Side chain choices for a nanobody against a DUF5615 protein

The target is a bacterial DUF5615 domain-containing protein.

Target sequence: MKILLDTCINARVRTDLQTAGYDVVWSGDWPKDPGDEEILATAYRESRILVTLDKDFGELAILRGNPHCGILRLVNLSTKEQSIVCLRVLQLYGDELFSGAIVTAELDRVRIRPPENRA

Starting nanobody, numbered sequentially rather than by an antibody scheme: EVQLVESGGGLVQPGGSLTLSCAASGFTFSNHVVAWYRQAPGKKRELVAGIRVDGSANYMDSVKGRFTISRDNAKNSVYLQMNSLRAEDTAVYYCATWKTTYEGGNIVLRPDLWGQGTLVTVSS

Predicted complex (target, then binder):
């Protein structure tokens, strides 16, 4: 399963996901930040679930209708908790995410907006 | 009274099989995601398998093809069938649940209960 990590996601999450066997791209490795629309567009072109801290990606998907292969937003998590929660959500709901679900995950709460359209 | 009761742990030889059970008492599982976790001595607790409200399942890679998670809502129970057991499967196995609710068309999961754990020992 293919993942794109937004720049604000800690580099440890990249390492932990790679160790778990995910195909991971981290936008923090890029020479410059191309902005949210281009990050989301890249995730879609490469069939990657986008992992971010930023609520603006959900707005792009929901309000503007930008295409995507799933968005996981991590909220109020320490660096260590980001890896744990991200892995848990990907293991339990990765198929829904890839189908276009939008997930917001906290330590003690996971909110799943189901896919509106299937590709 | 509300609780989760695990059972089915024990001592088994390598290559053997066990069935773990997780039974809800005082509430029903029908609106819960249920997962099995395990913790080996000196290791962090890890997700082994999960089953959603709709019955779809997921597994960690090292147990795929050997373990099967299932639910029986009529018996208010979730099972973990463990086949081809190996020494590295030795751990305390925990059942955990997330309560599922609906809020404005969204699915919301909240951690609910953990069982006390059941010991599985795989040794010759």
């Amino acid at each position: 399963m293919k993942i794109l990590l937004d720049t604000c996601i800690n580099a440890r999450v990249r390492t932990d996901l790679q160790t778990a066997g995910y195909d991971v791209v981290w936008s923090g490795d890029w020479p410059k930040d191309p902005g949210d629309e281009e990050i989301l567009a890249t995730a879609y072109r490469e069939s990657r679930i986008l992992v971010t801290l930023d609520k603006d990606f959900g707005e792009l998907a929901i309000l503007r209708g930008n295409p995507h292969c799933g968005i996981l937003r991590l909220v109020n998590l320490s660096t260590k908790e980001q890896s744990i929660v991200c892995l848990r959500v990907l293991q339990l709901y990765g198929d829904e995410l890839f189908s276009g679900a939008i997930v917001t995950a906290e330590l003690d709460r996971v909110r799943i907006r189901p896919p509106e359209n299937r590709a | 009274e509300v609780q989760l009761v695990e059972s089915g742990g024990g001592l088994v030889q390598p290559g053997g099989s066990l069935t773990l059970s997780c039974a809800a008492s005082g509430f029903t599982f029908s609106n819960h995601v249920v997962a099995w976790y395990r913790q080996a001595p000196g290791k962090k607790r890890e997700l082994v398998a999960g089953i959603r409200v709709d019955g779809s399942a997921n597994y960690m890679d090292s147990v795929k093809g050997r373990f099967t998670i299932s639910r029986d809502n009529a018996k208010n129970s979730v099972y973990l069938q463990m086949n081809s057991l190996r020494a590295e499967d030795t751990a305390v196995y925990y059942c955990a649940t997330w309560k599922t609710t609906y809020e404005g068309g969204n699915i919301v999961l909240r951690p609910d209960l953990w069982g006390q754990g059941t010991l599985v020992t795989v040794s010759s």

All structures and outcomes here are computed, with each design judged by the score of its predicted interface and never by an experiment.

What happens when the binder's CDR3 loop takes Glu103Arg and Arg110Tyr together? Glu103 forms a salt bridge with target Arg111, while Arg110 rests against the like-charged target Arg109.

Result: Predicted binding is far weaker than for the starting design, and no reliable pose emerges. Turning an attraction to Arg111 into repulsion is a plausible cause, though the two effects cannot be separated.

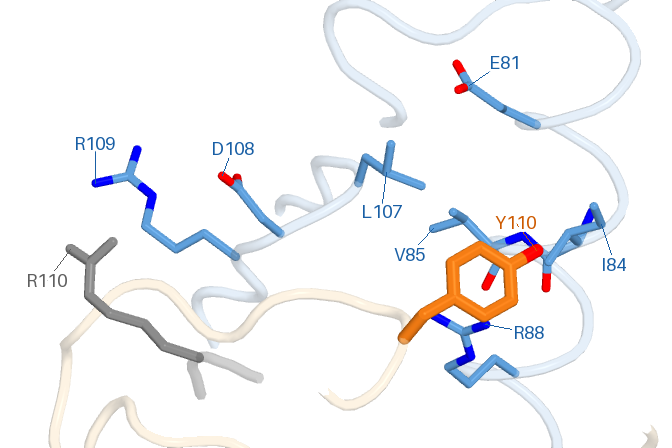
Overlay of Arg110Tyr, with the old side chain gray, the new one orange, and target residues including Arg88, Asp108 and Arg109 blue. Here and below, any dashes link polar atoms that lie close in one sampled model; the discussion ignores those that don't recur across predictions.

How does the starting design respond to Asn106Trp with Val108Ile? In CDR3, Asn106 lies against target Arg111 and Arg113, and Val108 against target Arg109 and Arg111.

Result: The pair is computed to be highly unfavorable, leaving the binder's placement uncertain. Both side chains grow, and either might crowd the target's strand.

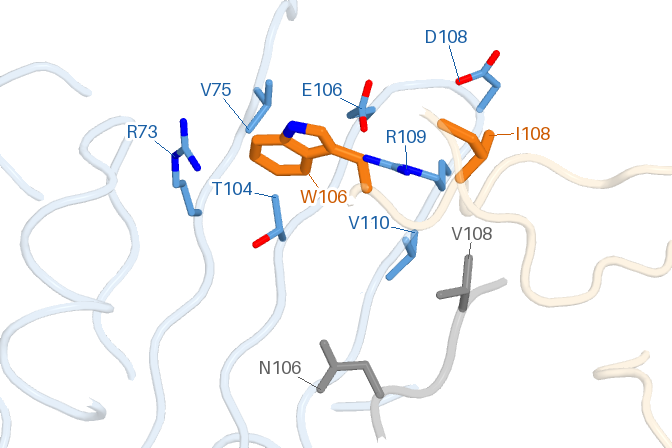
Overlay of Asn106Trp and Val108Ile, with target Asp108, Arg109 and Val110.

What does Arg52Met do in CDR2? The arginine makes a salt bridge with target Glu96, touches target Tyr93 and hydrogen bonds to the backbone of target Leu92.

Result: The modelled interaction gets much weaker, with no dependable pose. Methionine keeps a long, flexible chain but has no charge or hydrogen bond donor, which suggests that the polar contacts matter here.

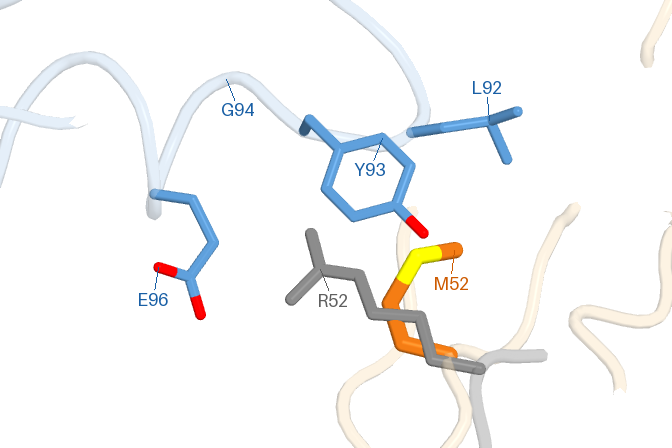
Arg52Met beside target Leu92, Tyr93 and Glu96.

How do Asn106Tyr and Pro111Leu fare together? Binder Asn106 contacts target Arg111 and Arg113, and Pro111, later in CDR3, sits on target Asp108.

Result: This design is inferior to the start by the score. Yet Tyr106 adds contact with target Ile112 and a hydrogen bond to Arg113, and Leu111 gains a backbone hydrogen bond with Asp108. Elsewhere, binder Lys44 pairs with target Asp16, while binder Val108 leaves target Arg109. These mostly added contacts do not explain the decline.

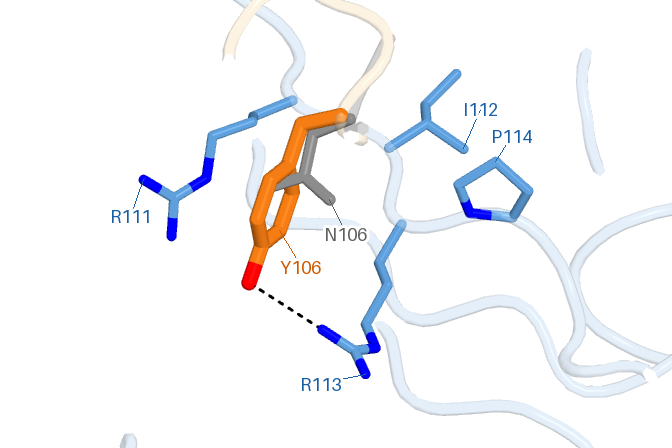
Asn106Tyr beside target Arg111, Ile112 and Arg113.

What if the only substitution is Glu103Tyr, replacing the binder's salt bridge partner for target Arg111?

Result: It is predicted to destabilize the complex greatly, and the pose becomes unreliable. The negative charge at binder position 103 appears important beside this arginine-rich strand.

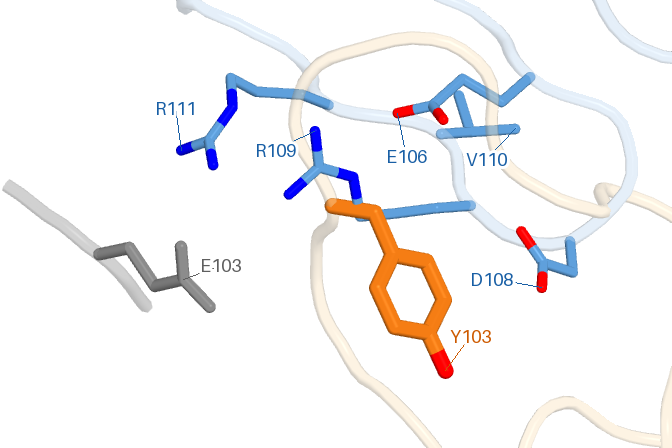
Overlay of Glu103Tyr, with target Arg109, Val110 and Arg111.

What follows from Trp98Glu, at the base of CDR3? The tryptophan leans on Arg88 and Leu92 in a target helix.

Result: Predicted binding is about the same, so the starting design stays. Glu98 forms a salt bridge with Arg88, which may roughly repay the lost packing.

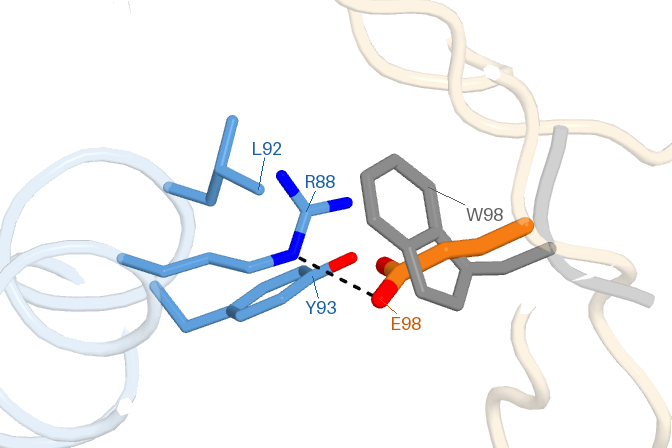
Trp98Glu beside target Arg88, Leu92 and Tyr93.

And what of Trp98Phe, which puts a smaller ring where tryptophan meets target Arg88 and Leu92?

Result: The modelled interaction gets stronger, and this becomes the best design so far. Phe98 stays against Arg88 but no longer reaches Leu92. The smaller ring may fit more easily, although the contacts alone do not account for the gain.

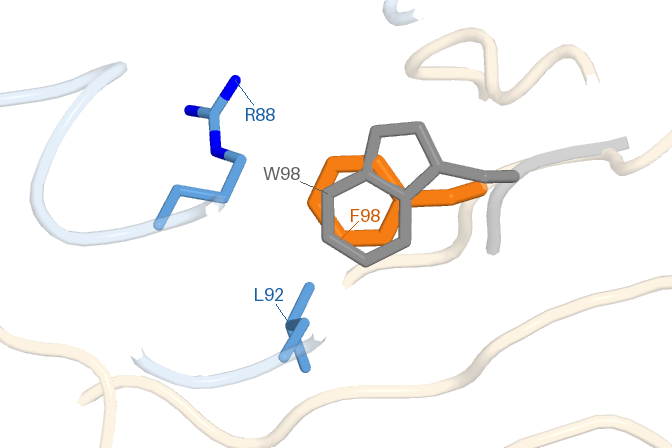
Trp98Phe beside target Arg88 and Leu92.

With Phe98 in place, what is the effect of Ser56Lys? This CDR2 serine has no consistent contact with the target.

Result: The substitution is computed to be favorable and is carried forward. Lys56 makes a salt bridge with target Asp95, and the backbone of binder Leu47 gains a hydrogen bond to target Gln91. Lysine probably helps by bringing a positive charge to an acidic group that serine cannot reach.

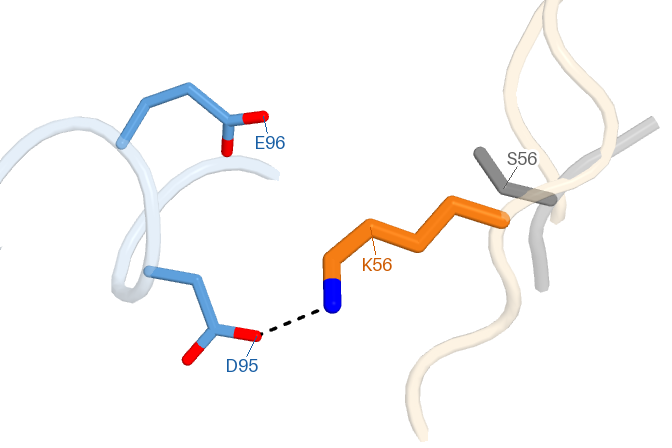
Ser56Lys beside target Asp95 and Glu96.

How does this design take Ile107Trp? In CDR3, Ile107 both nestles against target Ile112 and shares a backbone hydrogen bond with it.

Result: Predicted binding is much weaker than for the best design so far. The binder shifts, Trp107 finds no lasting contact, and the salt bridge from binder Lys44 to target Asp16 disappears. The large ring likely cannot fit while the two backbones remain paired.

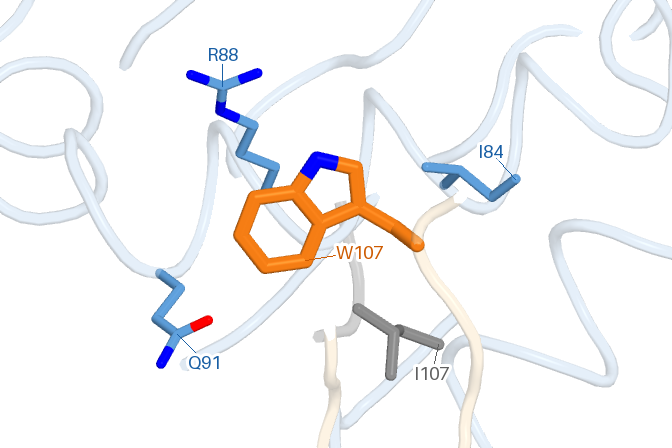
Overlay of Ile107Trp, with target Ile84, Arg88 and Gln91.

What comes of adding two charges, Phe98Arg and Asn106Glu? Binder Phe98 touches target Arg88, and Asn106 now lies along target Arg111, Ile112 and Arg113.

Result: The design is far inferior by the score and yields no trustworthy pose. Repulsion between Arg98 and target Arg88 is one possibility, but Glu106 may contribute despite its positive neighbors.

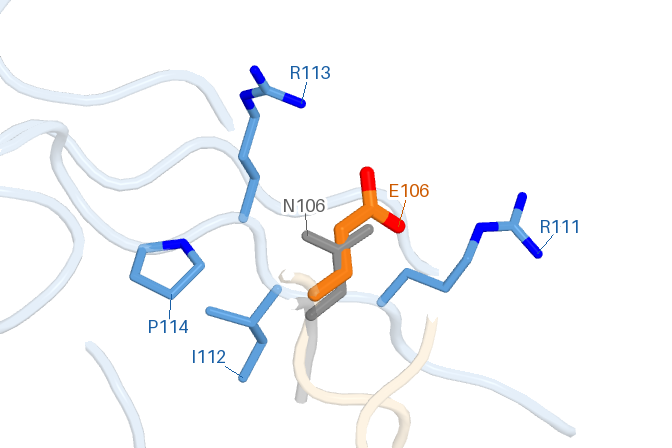
Asn106Glu beside target Arg111, Ile112 and Arg113.

What does Leu109Gln change? This CDR3 leucine pairs its backbone with that of target Val110.

Result: The modelled interaction gets weaker. Gln109 keeps the pairing and adds a hydrogen bond to target Tyr93, and binder Arg52 gains one to the backbone of target Leu92. However, in the binder's framework, Tyr37 loses its hydrogen bond to target Arg88 and Leu47 comes off Leu92. A polar side chain here may unsettle the nearby packing.

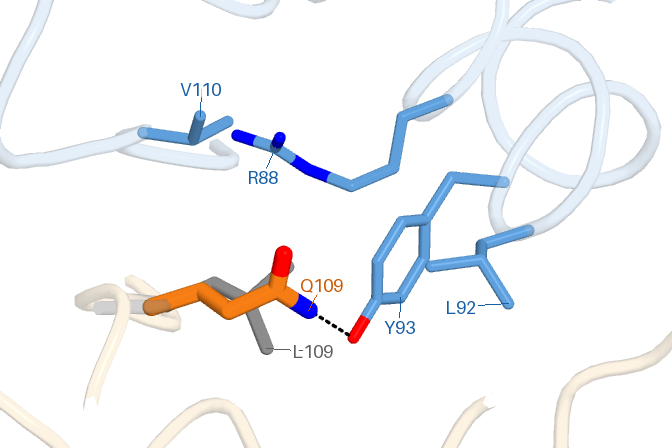
Leu109Gln beside target Leu92, Tyr93 and Val110.

Where do Phe98Asp and Arg110Pro lead? Each original binder residue rests on a target arginine, Phe98 on Arg88 and Arg110 on Arg109.

Result: Together they are predicted to destabilize the complex severely, and no clear pose remains. Proline could distort the backbone next to the paired segment, and aspartate gives up the ring's packing, but neither is tested alone.

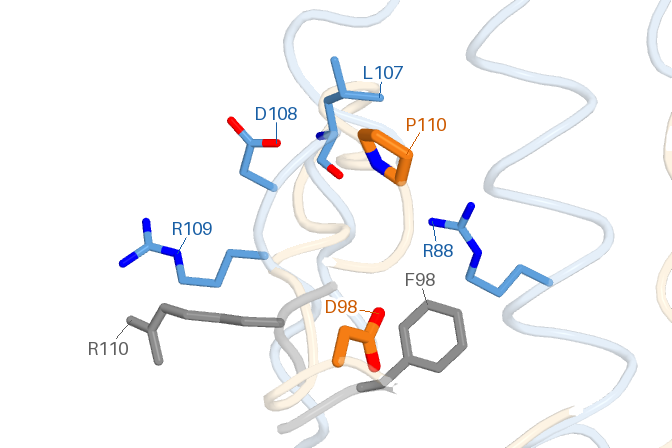
Overlay of Phe98Asp and Arg110Pro, with target Arg88, Asp108 and Arg109.

What about Val108Tyr, at the binder valine that sits against target Arg109 and Arg111?

Result: Predicted binding is far weaker, with the binder's position unresolved. Valine is compact and favors an extended backbone, so tyrosine may be too bulky for this place along the strand.

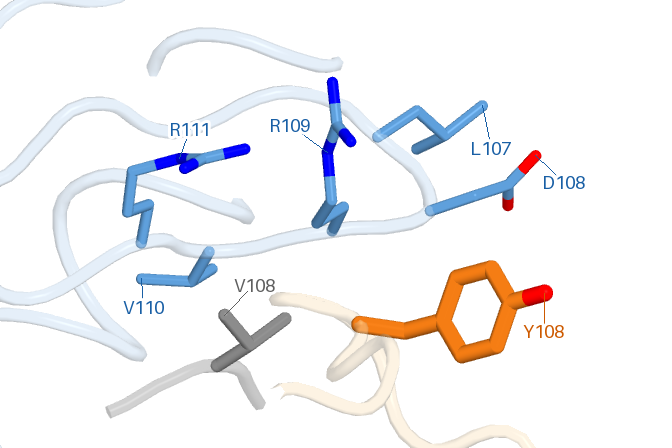
Overlay of Val108Tyr, with target Arg109, Val110 and Arg111.

How do Asn58Ser and Asn106Met act in combination? Asn58 in CDR2 touches target Leu92, and binder Asn106 spans target Arg111, Ile112 and Arg113.

Result: The design is superior by the score, and both substitutions join Phe98 and Lys56. Ser58 contacts target Gln91, while Met106 keeps the asparagine's partners. Binder Arg52 gains a hydrogen bond to the Leu92 backbone, as binder Leu47 loses its Leu92 contact and its hydrogen bond to Gln91. Flexible methionine may suit the nonpolar stems of the arginines, but the gain could come from either substitution.

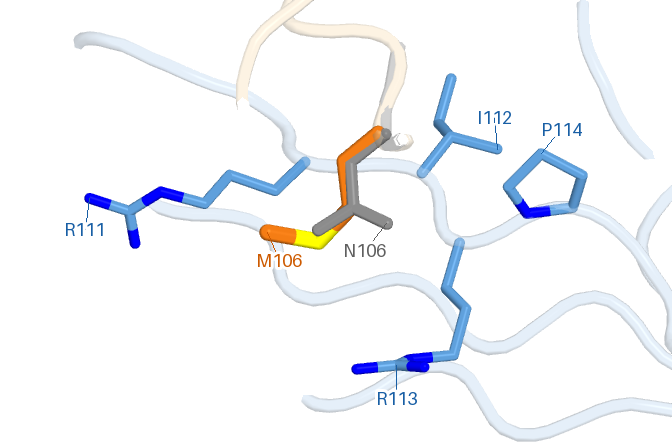
Asn106Met beside target Arg111, Ile112 and Arg113.

What does Gly105Trp do to this new design? The CDR3 glycine only grazes target Pro114.

Result: It is computed to be very unfavorable, and the binder cannot be placed with confidence. The loop may need glycine's backbone freedom, or may simply lack room for tryptophan.

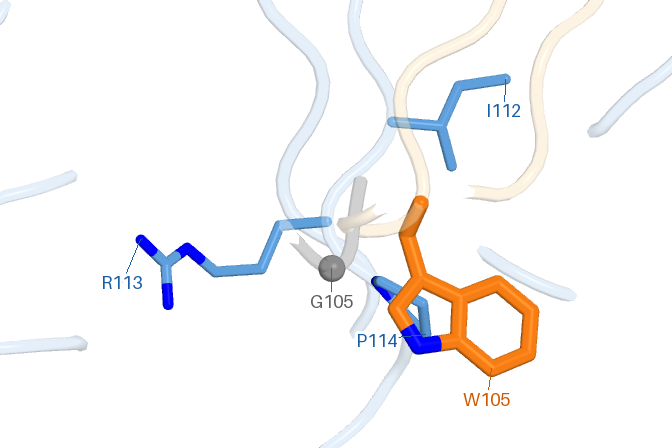
Overlay of Gly105Trp, with target Ile112, Arg113 and Pro114.

What happens with Tyr59Phe and Arg110Ile? Tyr59 in CDR2 just brushes target Gln91, and binder Arg110 lies against target Arg109, positive beside positive.

Result: The score is essentially unchanged, and neither substitution is kept. Phe59 still brushes Gln91, and Ile110 makes only faint contact with target Asp108. Relief of repulsion may offset lost packing, or both positions may matter little.

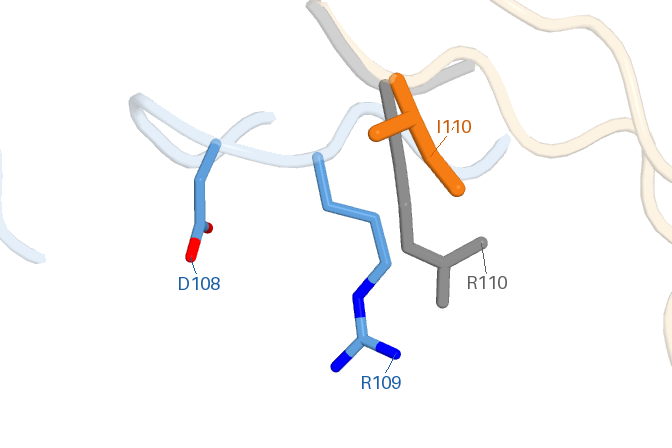
Arg110Ile beside target Asp108 and Arg109.

How does Pro111Leu behave on its own, replacing the binder proline that rests on target Asp108?

Result: Predicted binding is weaker, as it is in the earlier pair containing this substitution. Leu111 again touches Asp108 and bonds to its backbone, and binder Leu109 gains contact with target Tyr93. The contacts do not explain the loss; perhaps proline's rigidity holds the loop in shape.

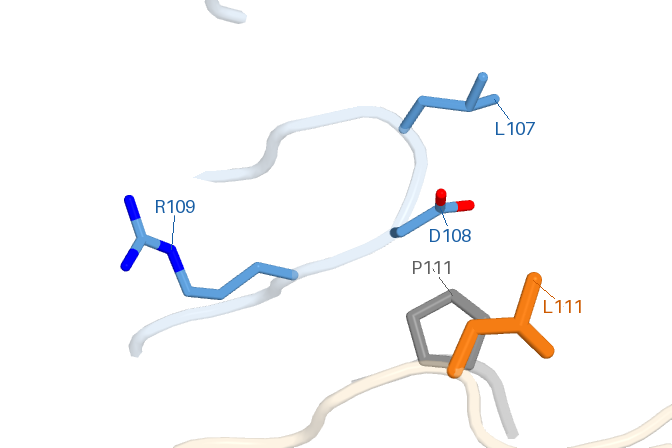
Pro111Leu beside target Leu107, Asp108 and Arg109.

What is the effect of Leu109Ala, which shortens the binder residue whose backbone bonds to target Val110?

Result: The modelled interaction gets far weaker, and no convincing pose is found. Alanine could make the same backbone bond, so this outcome and that of glutamine suggest a need for a sizeable nonpolar side chain.

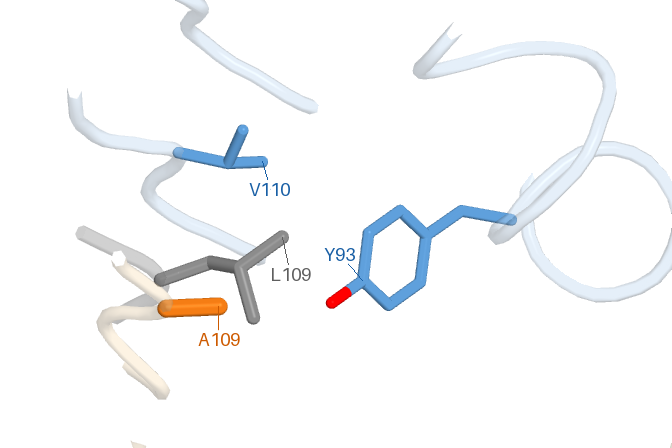
Leu109Ala beside target Tyr93 and Val110.

The best design overall carries Ser56Lys, Asn58Ser, Trp98Phe and Asn106Met. Its interface is modelled with confidence, and its predicted binding is far stronger than that of the start.

Final sequence: EVQLVESGGGLVQPGGSLTLSCAASGFTFSNHVVAWYRQAPGKKRELVAGIRVDGKASYMDSVKGRFTISRDNAKNSVYLQMNSLRAEDTAVYYCATFKTTYEGGMIVLRPDLWGQGTLVTVSS

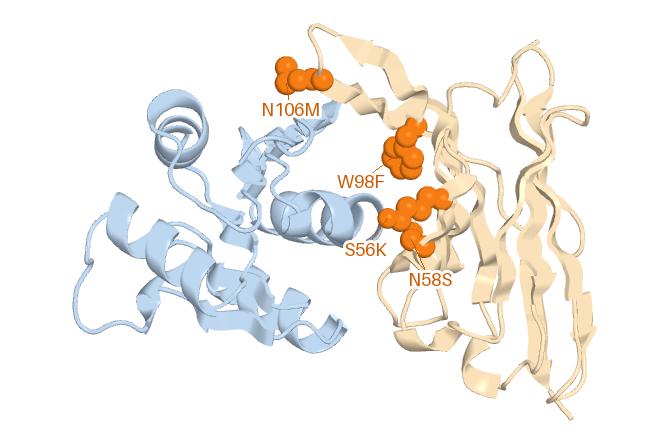
The final complex, with the target pale blue, the binder pale orange, and side chains that differ from the start as orange spheres.

The predictions favor a binder whose CDR3 runs along the target's strand, with Ile107 and Leu109 bonding backbone to backbone with target Ile112 and Val110. Aliphatic side chains suit binder positions 107 to 109, supported by an acidic residue at 103, glycine at 105 and proline at 111. Methionine at 106 and serine at 58 are favored as a pair.

Against the target's helical surface, the predictions favor positive charges at binder positions 52 and 56, facing target Glu96 and Asp95, and phenylalanine at binder position 98 against target Arg88. They disfavor large aromatic rings at binder positions 105, 107 and 108, a small or polar residue at 109, and removal of the charge at 52 or 103. Extra hydrogen bonds alone are a poor guide, since several designs gain them while predicted binding weakens.